A site made of a lysine-rich helix and an adjoining strand poses a mixed chemical problem: a binder must satisfy exposed backbone groups, accommodate long charged side chains and cover the less polar surface between them. Here that site belongs to an archaeal ribonuclease HI, an enzyme that cleaves the RNA of RNA–DNA hybrids.

The target sequence is: MSCILFFDGACRGNPGPMAIGVVLMKNGKKLAELSKRLGIGTNNIAEWNALVEGLKLAMAHGCKELEVRGDSQLVIRQIKGQYMVKSDNLIPLFNEAKKLCCNFEKIDFKWINREENARTDTLSNDALDMKIREK

The starting design, a 92-residue minibinder, is: NAIIIPHKGARIIIEKVYTLSEGGYGIDIVNEPGNLKYSEEVLLKIRRELRKKGYKAVVIIGELPILYIRVPNDEEKVIKTVKDLIKIVEEQ

Modelled complex:
């Protein structure tokens, strides 16, 4: 059935600590969320990891048709084939995302502005803050 | 290192791809420039035929829709996939 996936990657510093936030929706209801710290990397690595983990989450919930929303114009254009992926550290993530896409019937990738992606932004920042606070 | 096969107004693009632990092939099917025959609806029909043969494939929606197939790192399987794909495209 049709689902809506939101993804966001956060990184404090470039390079710096990374985290991701993912929200999966179906029929106006939240099916799942993910908030996860990833270690040290870059903004683009965090965004691509958020997309990969989001696709895995949607697959695990049985989504067949997917609308994917993110505020990284680069990631959205790259996964749609509109921009080339040249970076050696991003190519494996790009190829993993495309492999995961093959588990769906069809996907609509949409770039959204940051204000429309507020919940995933909160989730990623909470993951970054949680580890710092617990120490 | 893409191989491009124009066929019946489609462009079939075959590319070896690398992930962390395994390689494979990606096959994109798109309209040739200026062609509109391979709409989202037509690509979904092609995808359905591919799925009947056990292939993993997705349609990426957009102004220029894409049918994408992922094939294991096995050149004989790639050749079989391309042959099956060409036959299915001819039936559209």
């Amino acid at each position: 059935m049709s689902c809506i996936l939101f993804f966001d990657g956060a990184c404090r510093g470039n390079p710096g600590p990374m985290a991701i936030g993912v929200v999966l929706m179906k029929n106006g209801k939240k099916l799942a969320e993910l908030s996860k710290r990833l270690g040290i990397g870059t903004n683009n690595i965090a965004e691509w990891n958020a997309l990969v983990e989001g696709l895995k989450l949607a697959m695990a919930h049985g989504c067949k048709e997917l609308e994917v929303r993110g505020d990284s114009q680069l990631v959205i254009r790259q996964i749609k084939g509109q921009y080339m992926v040249k970076s050696d550290n991003l190519i494996p993530l790009f190829n993993e995302a495309k492999k995961l896409c093959c588990n769906f019937e069809k996907i609509d990738f949409k770039w959204i502005n940051r204000e429309e992606n507020a919940r995933t932004d909160t989730l990623s920042n909470d993951a970054l803050d949680m580890k710092i606070r617990e120490k | 290192n893409a191989i491009i096969i124009p066929h019946k107004g489609a462009r079939i693009i075959i590319e070896k791809v690398y992930t962390l632990s395994e390689g494979g092939y990606g096959i994109d099917i798109v309209n040739e420039p200026g062609n509109l025959k391979y709409s989202e609806e037509v690509l979904l029909k092609i995808r359905r035929e591919l799925r009947k043969k056990g292939y993993k494939a997705v349609v990426i929606i957009g102004e220029l829709p894409i049918l994408y197939i992922r094939v294991p790192n096995d050149e004989e399987k790639v050749i079989k996939t391309v042959k099956d794909l060409i036959k299915i495209v001819e039936e559209q």

All structures and binding effects are computed, and experiments might show otherwise.

The binder's fourth strand pairs with the target's strand, V59 making backbone hydrogen bonds to target E105 and I107. Along the target helix, binder D28 and E22 form salt bridges with K98 and K99. Every mutation is made in the binder, and each variant is compared with the parent sequence, the best design up to that point.

If E40A and L44Y are made together, binding is likely to be far poorer. Both positions lie in the binder's first helix, where E40 forms a salt bridge with target K106 and L44 rests against the same lysine. The variant cannot be placed reliably on the target, and neither mutation can be blamed separately.

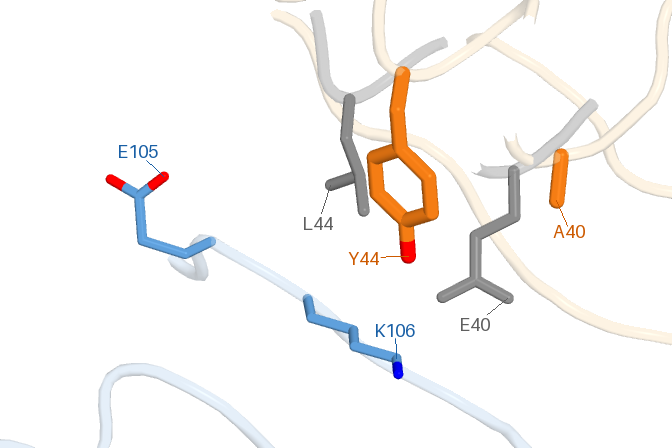
L44Y and E40A near target E105 and K106, with old side chains gray, new ones orange and target residues blue. Dashes in these pictures mark polar contacts in a single prediction; the description keeps to bonds found in a majority of the models.

Checked in silico, I61V with Y68F looks about neutral, and the parent sequence stays. In the loop after the pairing strand, valine keeps the backbone hydrogen bond to target I107 but no longer packs against it. On the fifth strand, phenylalanine still covers target K98 and C102 without the hydroxyl.

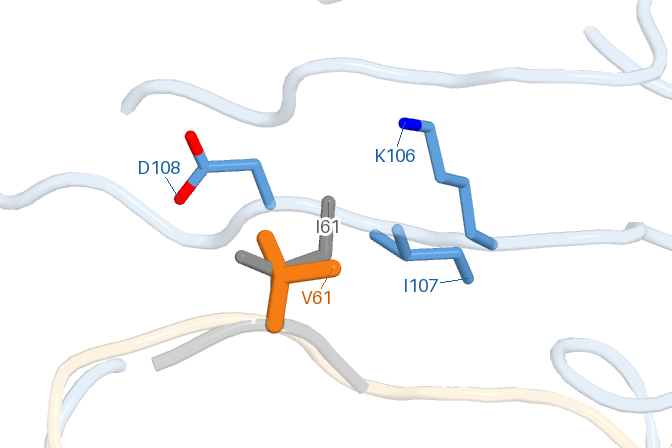
I61V beside target K106, I107 and D108.

Once E22A and E40F are introduced, the binder is predicted to hold the target far more loosely. The pair removes the carboxylates that meet target K99 and K106, one from a loop and one from the first helix. No dependable complex emerges to show which change matters.

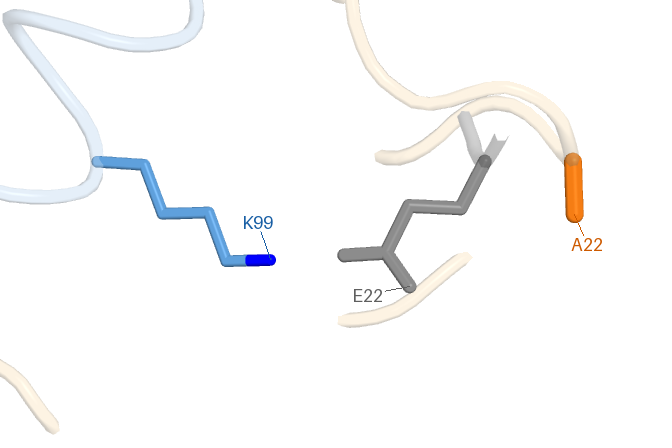
E22A near target K99, with the variant laid onto the earlier design's pose.

If E22Y and R47I are combined, much weaker binding is expected. Tyrosine lies against target K99 but cannot form a salt bridge. Isoleucine, in the first helix, loses the arginine's hydrogen bond to the backbone of target E105 and scarcely reaches that residue. Either polar loss could contribute.

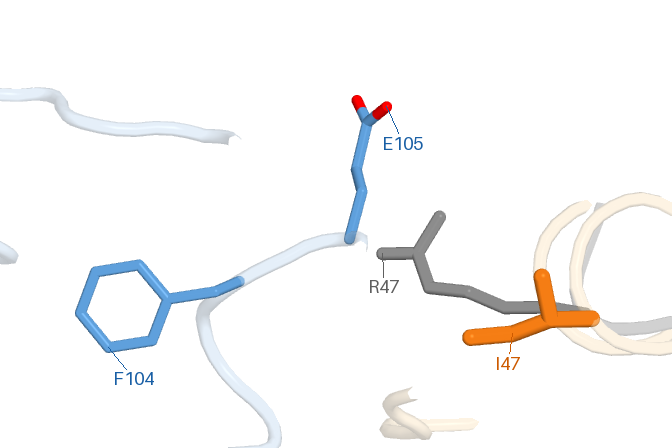
R47I beside target F104 and E105.

Tested computationally, K56G with V58L looks like a large step down. Binder K56, in a loop, hydrogen-bonds to target N103, while V58 on the pairing strand nestles among target C101, C102, F104, K106 and I107. Leucine may fit poorly there, or glycine may loosen the loop, but the variant's placement is too uncertain to tell.

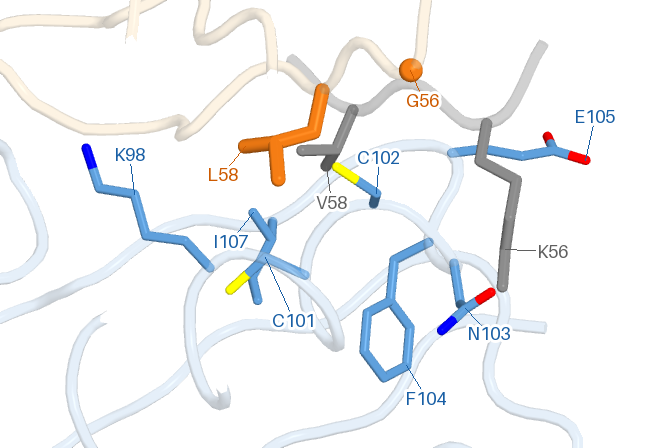
V58L and K56G facing target K98, C101 to E105, and I107.

Once E40S is in place, the binder is predicted to bind more tightly, and this variant becomes the parent sequence. Serine gives up the salt bridge to target K106 and has no lasting contact of its own. Elsewhere, binder L20 gains contact with target E96, and binder I61 loses its packing against target I107. These shifts do not clearly explain the gain, but the salt bridge appears dispensable.

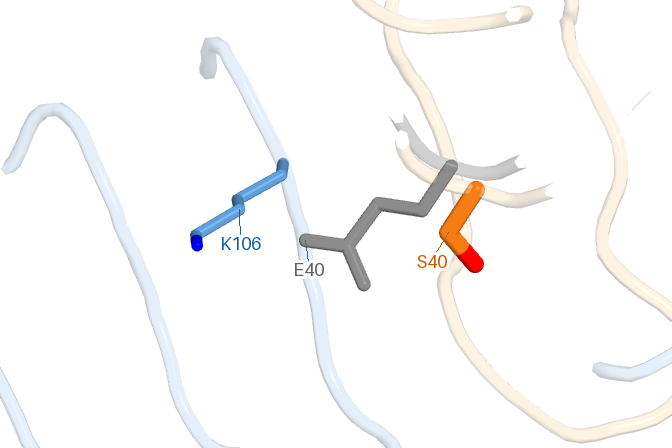
E40S near target K106.

If I69T is made, binding is likely to be far poorer. Either side chain at this fifth-strand position only grazes target C102, so the contacts offer no explanation. The more polar threonine may disturb the binder's own packing.

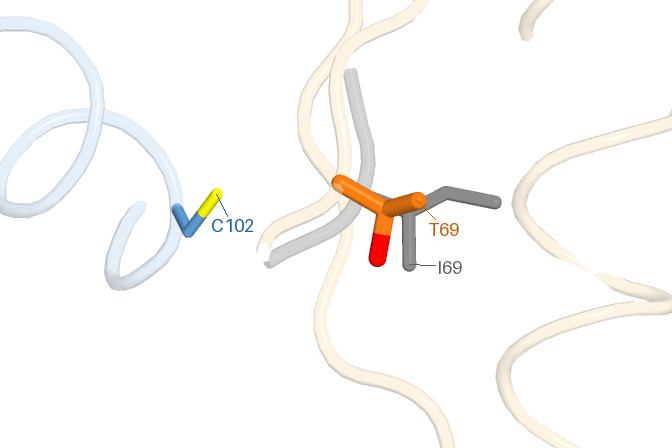
I69T near target C102.

Modelled alone, V17L looks like a severe setback. Valine on the second strand sits against target N95, whereas leucine hardly meets it. The β-branched valine may better support the strand's shape and its approach to the helix.

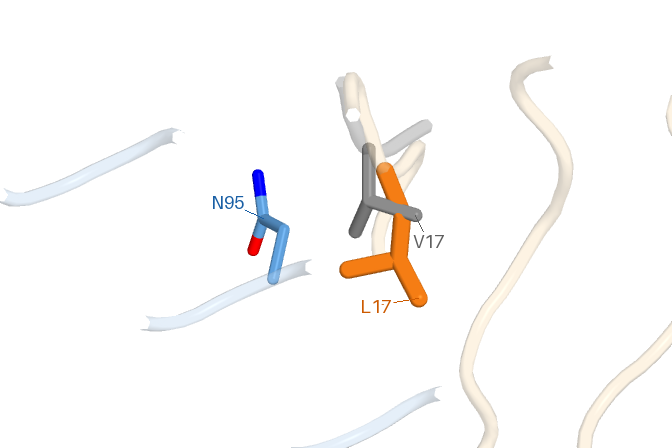
V17L beside target N95.

Once V58E is introduced, predicted binding is far looser, and no reliable bound arrangement remains. The mutation puts a carboxylate where valine fits between the target's helix and strand. Burying a charge near target F104 and I107 would probably carry a heavy desolvation cost.

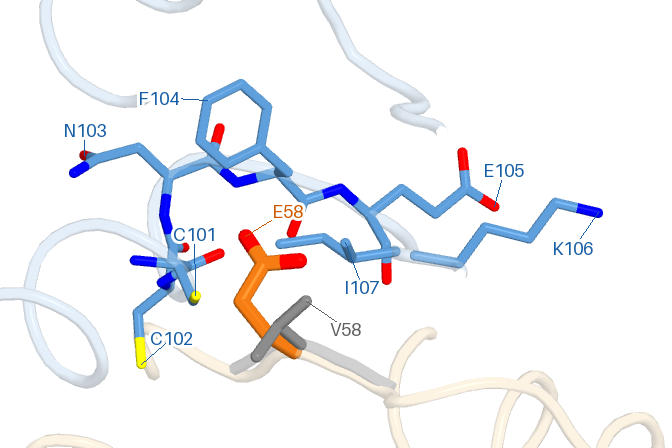
V58E against target C101 to I107, with the variant laid onto the earlier design's pose.

If L20D and K56D are made together, binding is likely to be comparable, and neither is kept. Binder D20 abandons the leucine's contacts with target P92, L93 and E96, while D56 loses the hydrogen bond to target N103 and only brushes C102. Binder Y18 and T19 also lose contacts with target N95 and E96, respectively. Both mutated loop positions seem tolerant, although opposing effects could cancel.

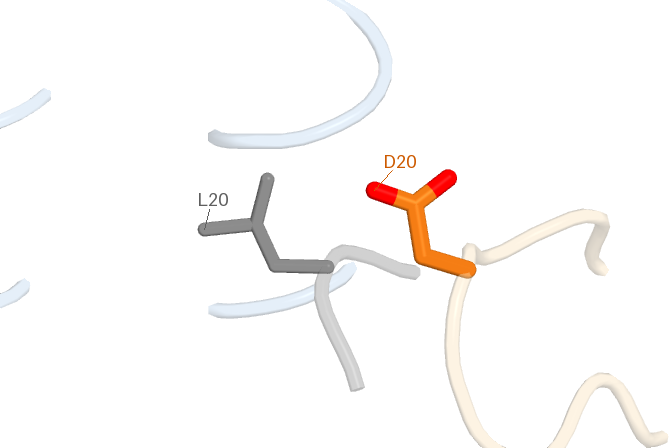
L20D, with the old binder laid onto the new pose and no target residue close enough to be drawn.

Checked in silico, I61V alone looks like an improvement, and it joins E40S in the parent sequence. Like isoleucine in this background, valine touches target K106 and D108 and keeps the backbone hydrogen bond to I107, so the contacts leave the gain unexplained. The earlier neutral result came with Y68F and with glutamate at position 40, and either might have masked a benefit.

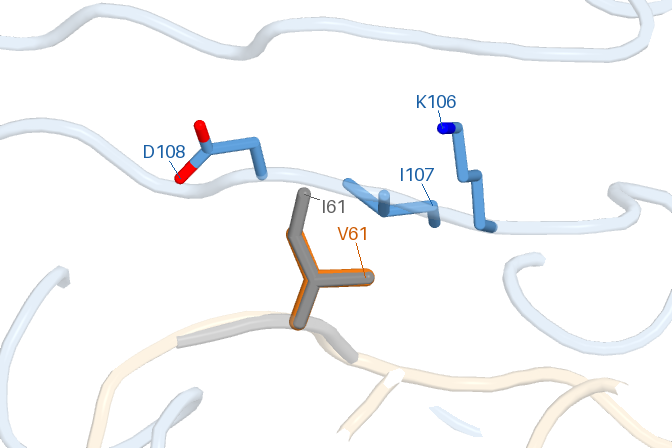
I61V alongside target K106, I107 and D108.

Once Y18F and I69P are introduced, the binder is expected to bind far more weakly, and its position on the target becomes uncertain. Binder Y18, on the second strand, hydrogen-bonds to target N95 through its backbone, which phenylalanine could also do. Proline is the likelier cause, since it removes a backbone NH from a strand at a position where threonine also fares badly.

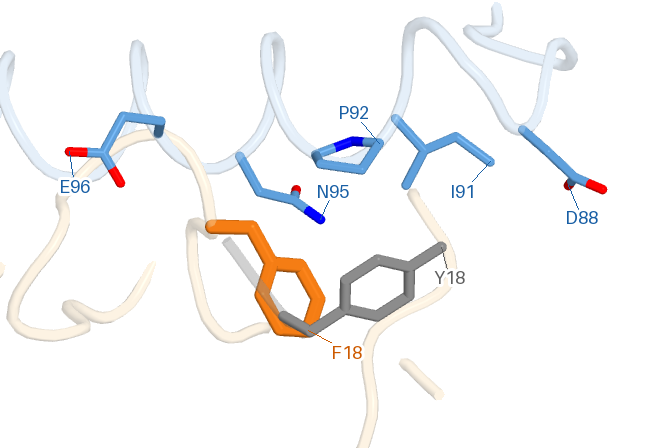
Y18F near target P92, N95 and E96, with the variant laid onto the earlier design's pose.

If V58F is made, binding is likely to be much poorer. The ring retains contact with target C101, C102 and I107 and reaches K98, but leaves F104 and K106. Binder K56 loses its bond to target N103, and binder R70 loses its hold on target N95 and K99. This suggests that the site needs a compact side chain as well as a nonpolar one.

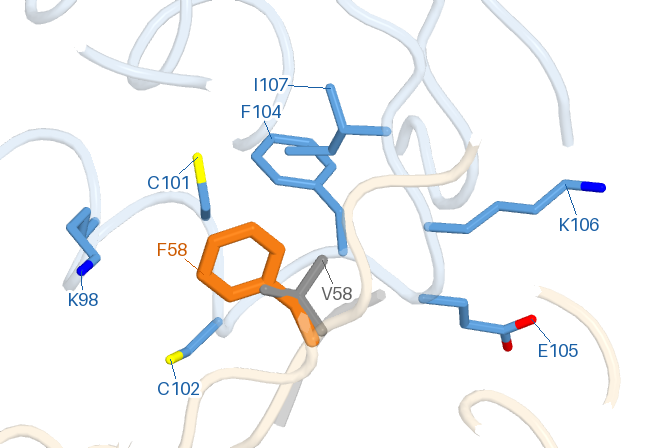
V58F among target K98, C101, C102, F104 and I107.

Evaluated computationally, L20F makes little difference and is not retained. Phenylalanine still lies against target P92 and L93 but loses E96. As with aspartate, this loop position appears to have little influence.

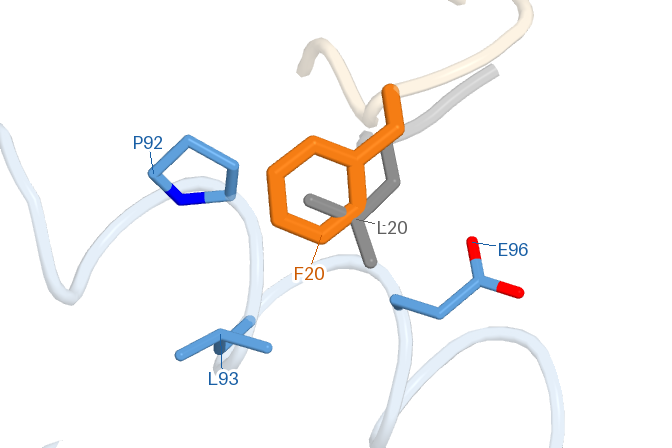
L20F beside target P92, L93 and E96.

Once K56M and R70Y are in place, the binder is predicted to bind far more tightly, and both enter the parent sequence. Methionine trades the hydrogen bond to target N103 for packing against C102. Tyrosine, on the fifth strand, loses the arginine's bond to the backbone of target N95 but stays against K99. Binder T19 now also touches target K99, and binder L20 gains a backbone hydrogen bond to target E96. Replacing two positive charges with neutral packing surfaces plausibly suits this lysine-rich site, though neither mutation can be credited alone.

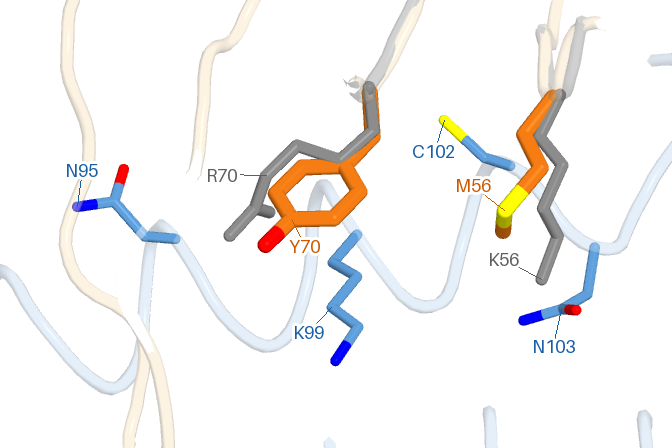
R70Y and K56M with target N95, K99, C102 and N103.

If Y18F and D28P are combined, binding is expected to be similar, and the parent sequence stands. Phenylalanine preserves the backbone hydrogen bond to target N95. Proline, on the third strand, removes the salt bridge to target K98, and binder I66 loses contact with target K80, so neither interaction seems essential.

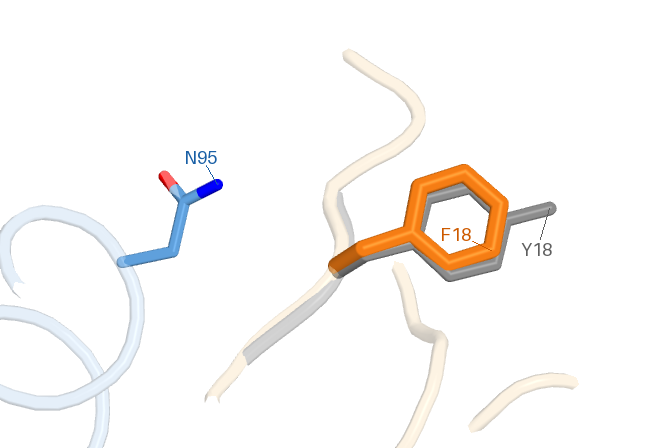
Y18F beside target N95.

Checked in silico, Y18W looks neutral and is not carried forward. Tryptophan makes the same backbone hydrogen bond to target N95, consistent with an interaction that is indifferent to which aromatic ring is attached.

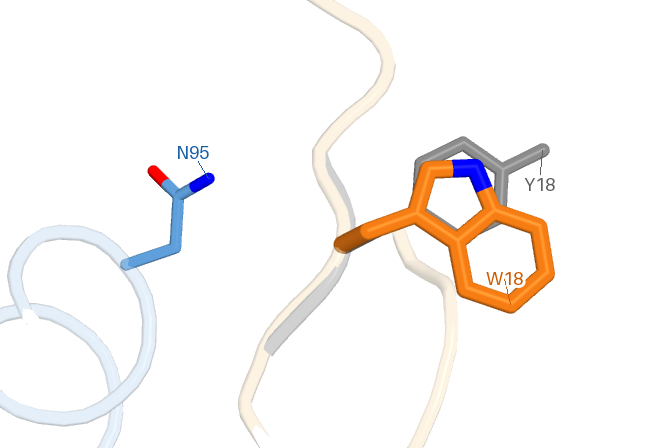
Y18W beside target N95.

Once L44M is introduced, the binder is predicted to bind about as before, so leucine stays. Methionine maintains the first helix's contact with target K106 and extends to E105, but the added contact with a polar surface residue brings no evident benefit.

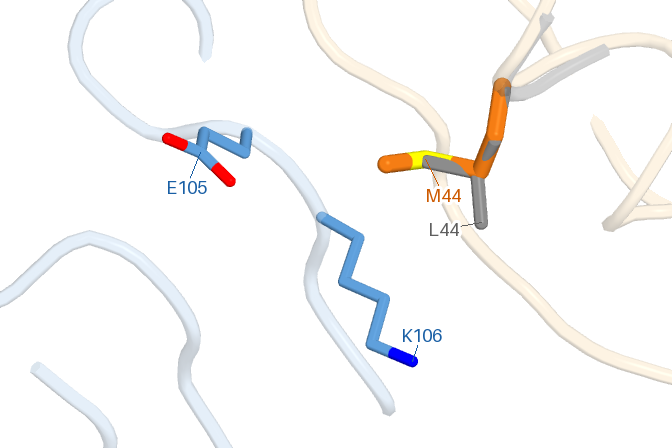
L44M beside target E105 and K106.

The best design overall carries E40S, K56M, I61V and R70Y. It is predicted to bind far better than the starting design, and its interface is modelled with confidence.

Its sequence is: NAIIIPHKGARIIIEKVYTLSEGGYGIDIVNEPGNLKYSSEVLLKIRRELRKKGYMAVVIVGELPILYIYVPNDEEKVIKTVKDLIKIVEEQ

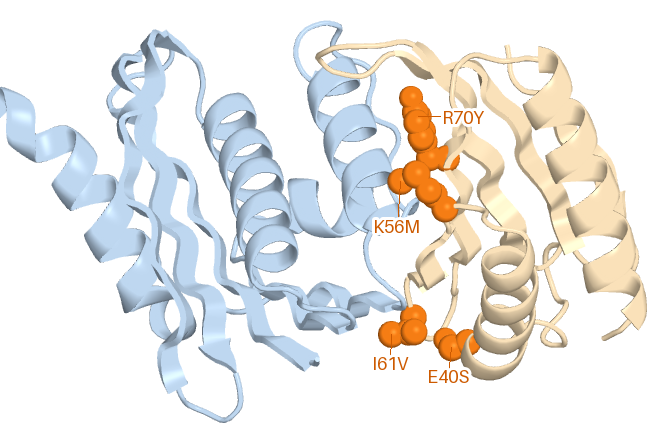
The whole final complex, with the target pale blue, the binder pale orange and side chains that differ from the start as orange spheres.

For this target, the predictions favor a binder that pairs its backbone with target E105 and I107 through positions 59 and 61, with valine preferred at 61. Beside this pairing, they favor a compact, nonpolar valine at binder position 58, where glutamate and phenylalanine are to be avoided and leucine is suspect. Along the target helix, they favor the uncharged combination of binder M56 and Y70 against target C102 and K99, with binder V17 retained against target N95.

Binder I69 is best preserved despite its slight contact, and serine is preferred to glutamate at position 40. Keeping binder E22 and R47 is prudent, although their roles are never isolated. The tested changes at binder positions 18, 20 and 28, and methionine at 44, offer no predicted gain. Close fit around the paired strand appears to matter more than supplying a salt bridge for every target lysine.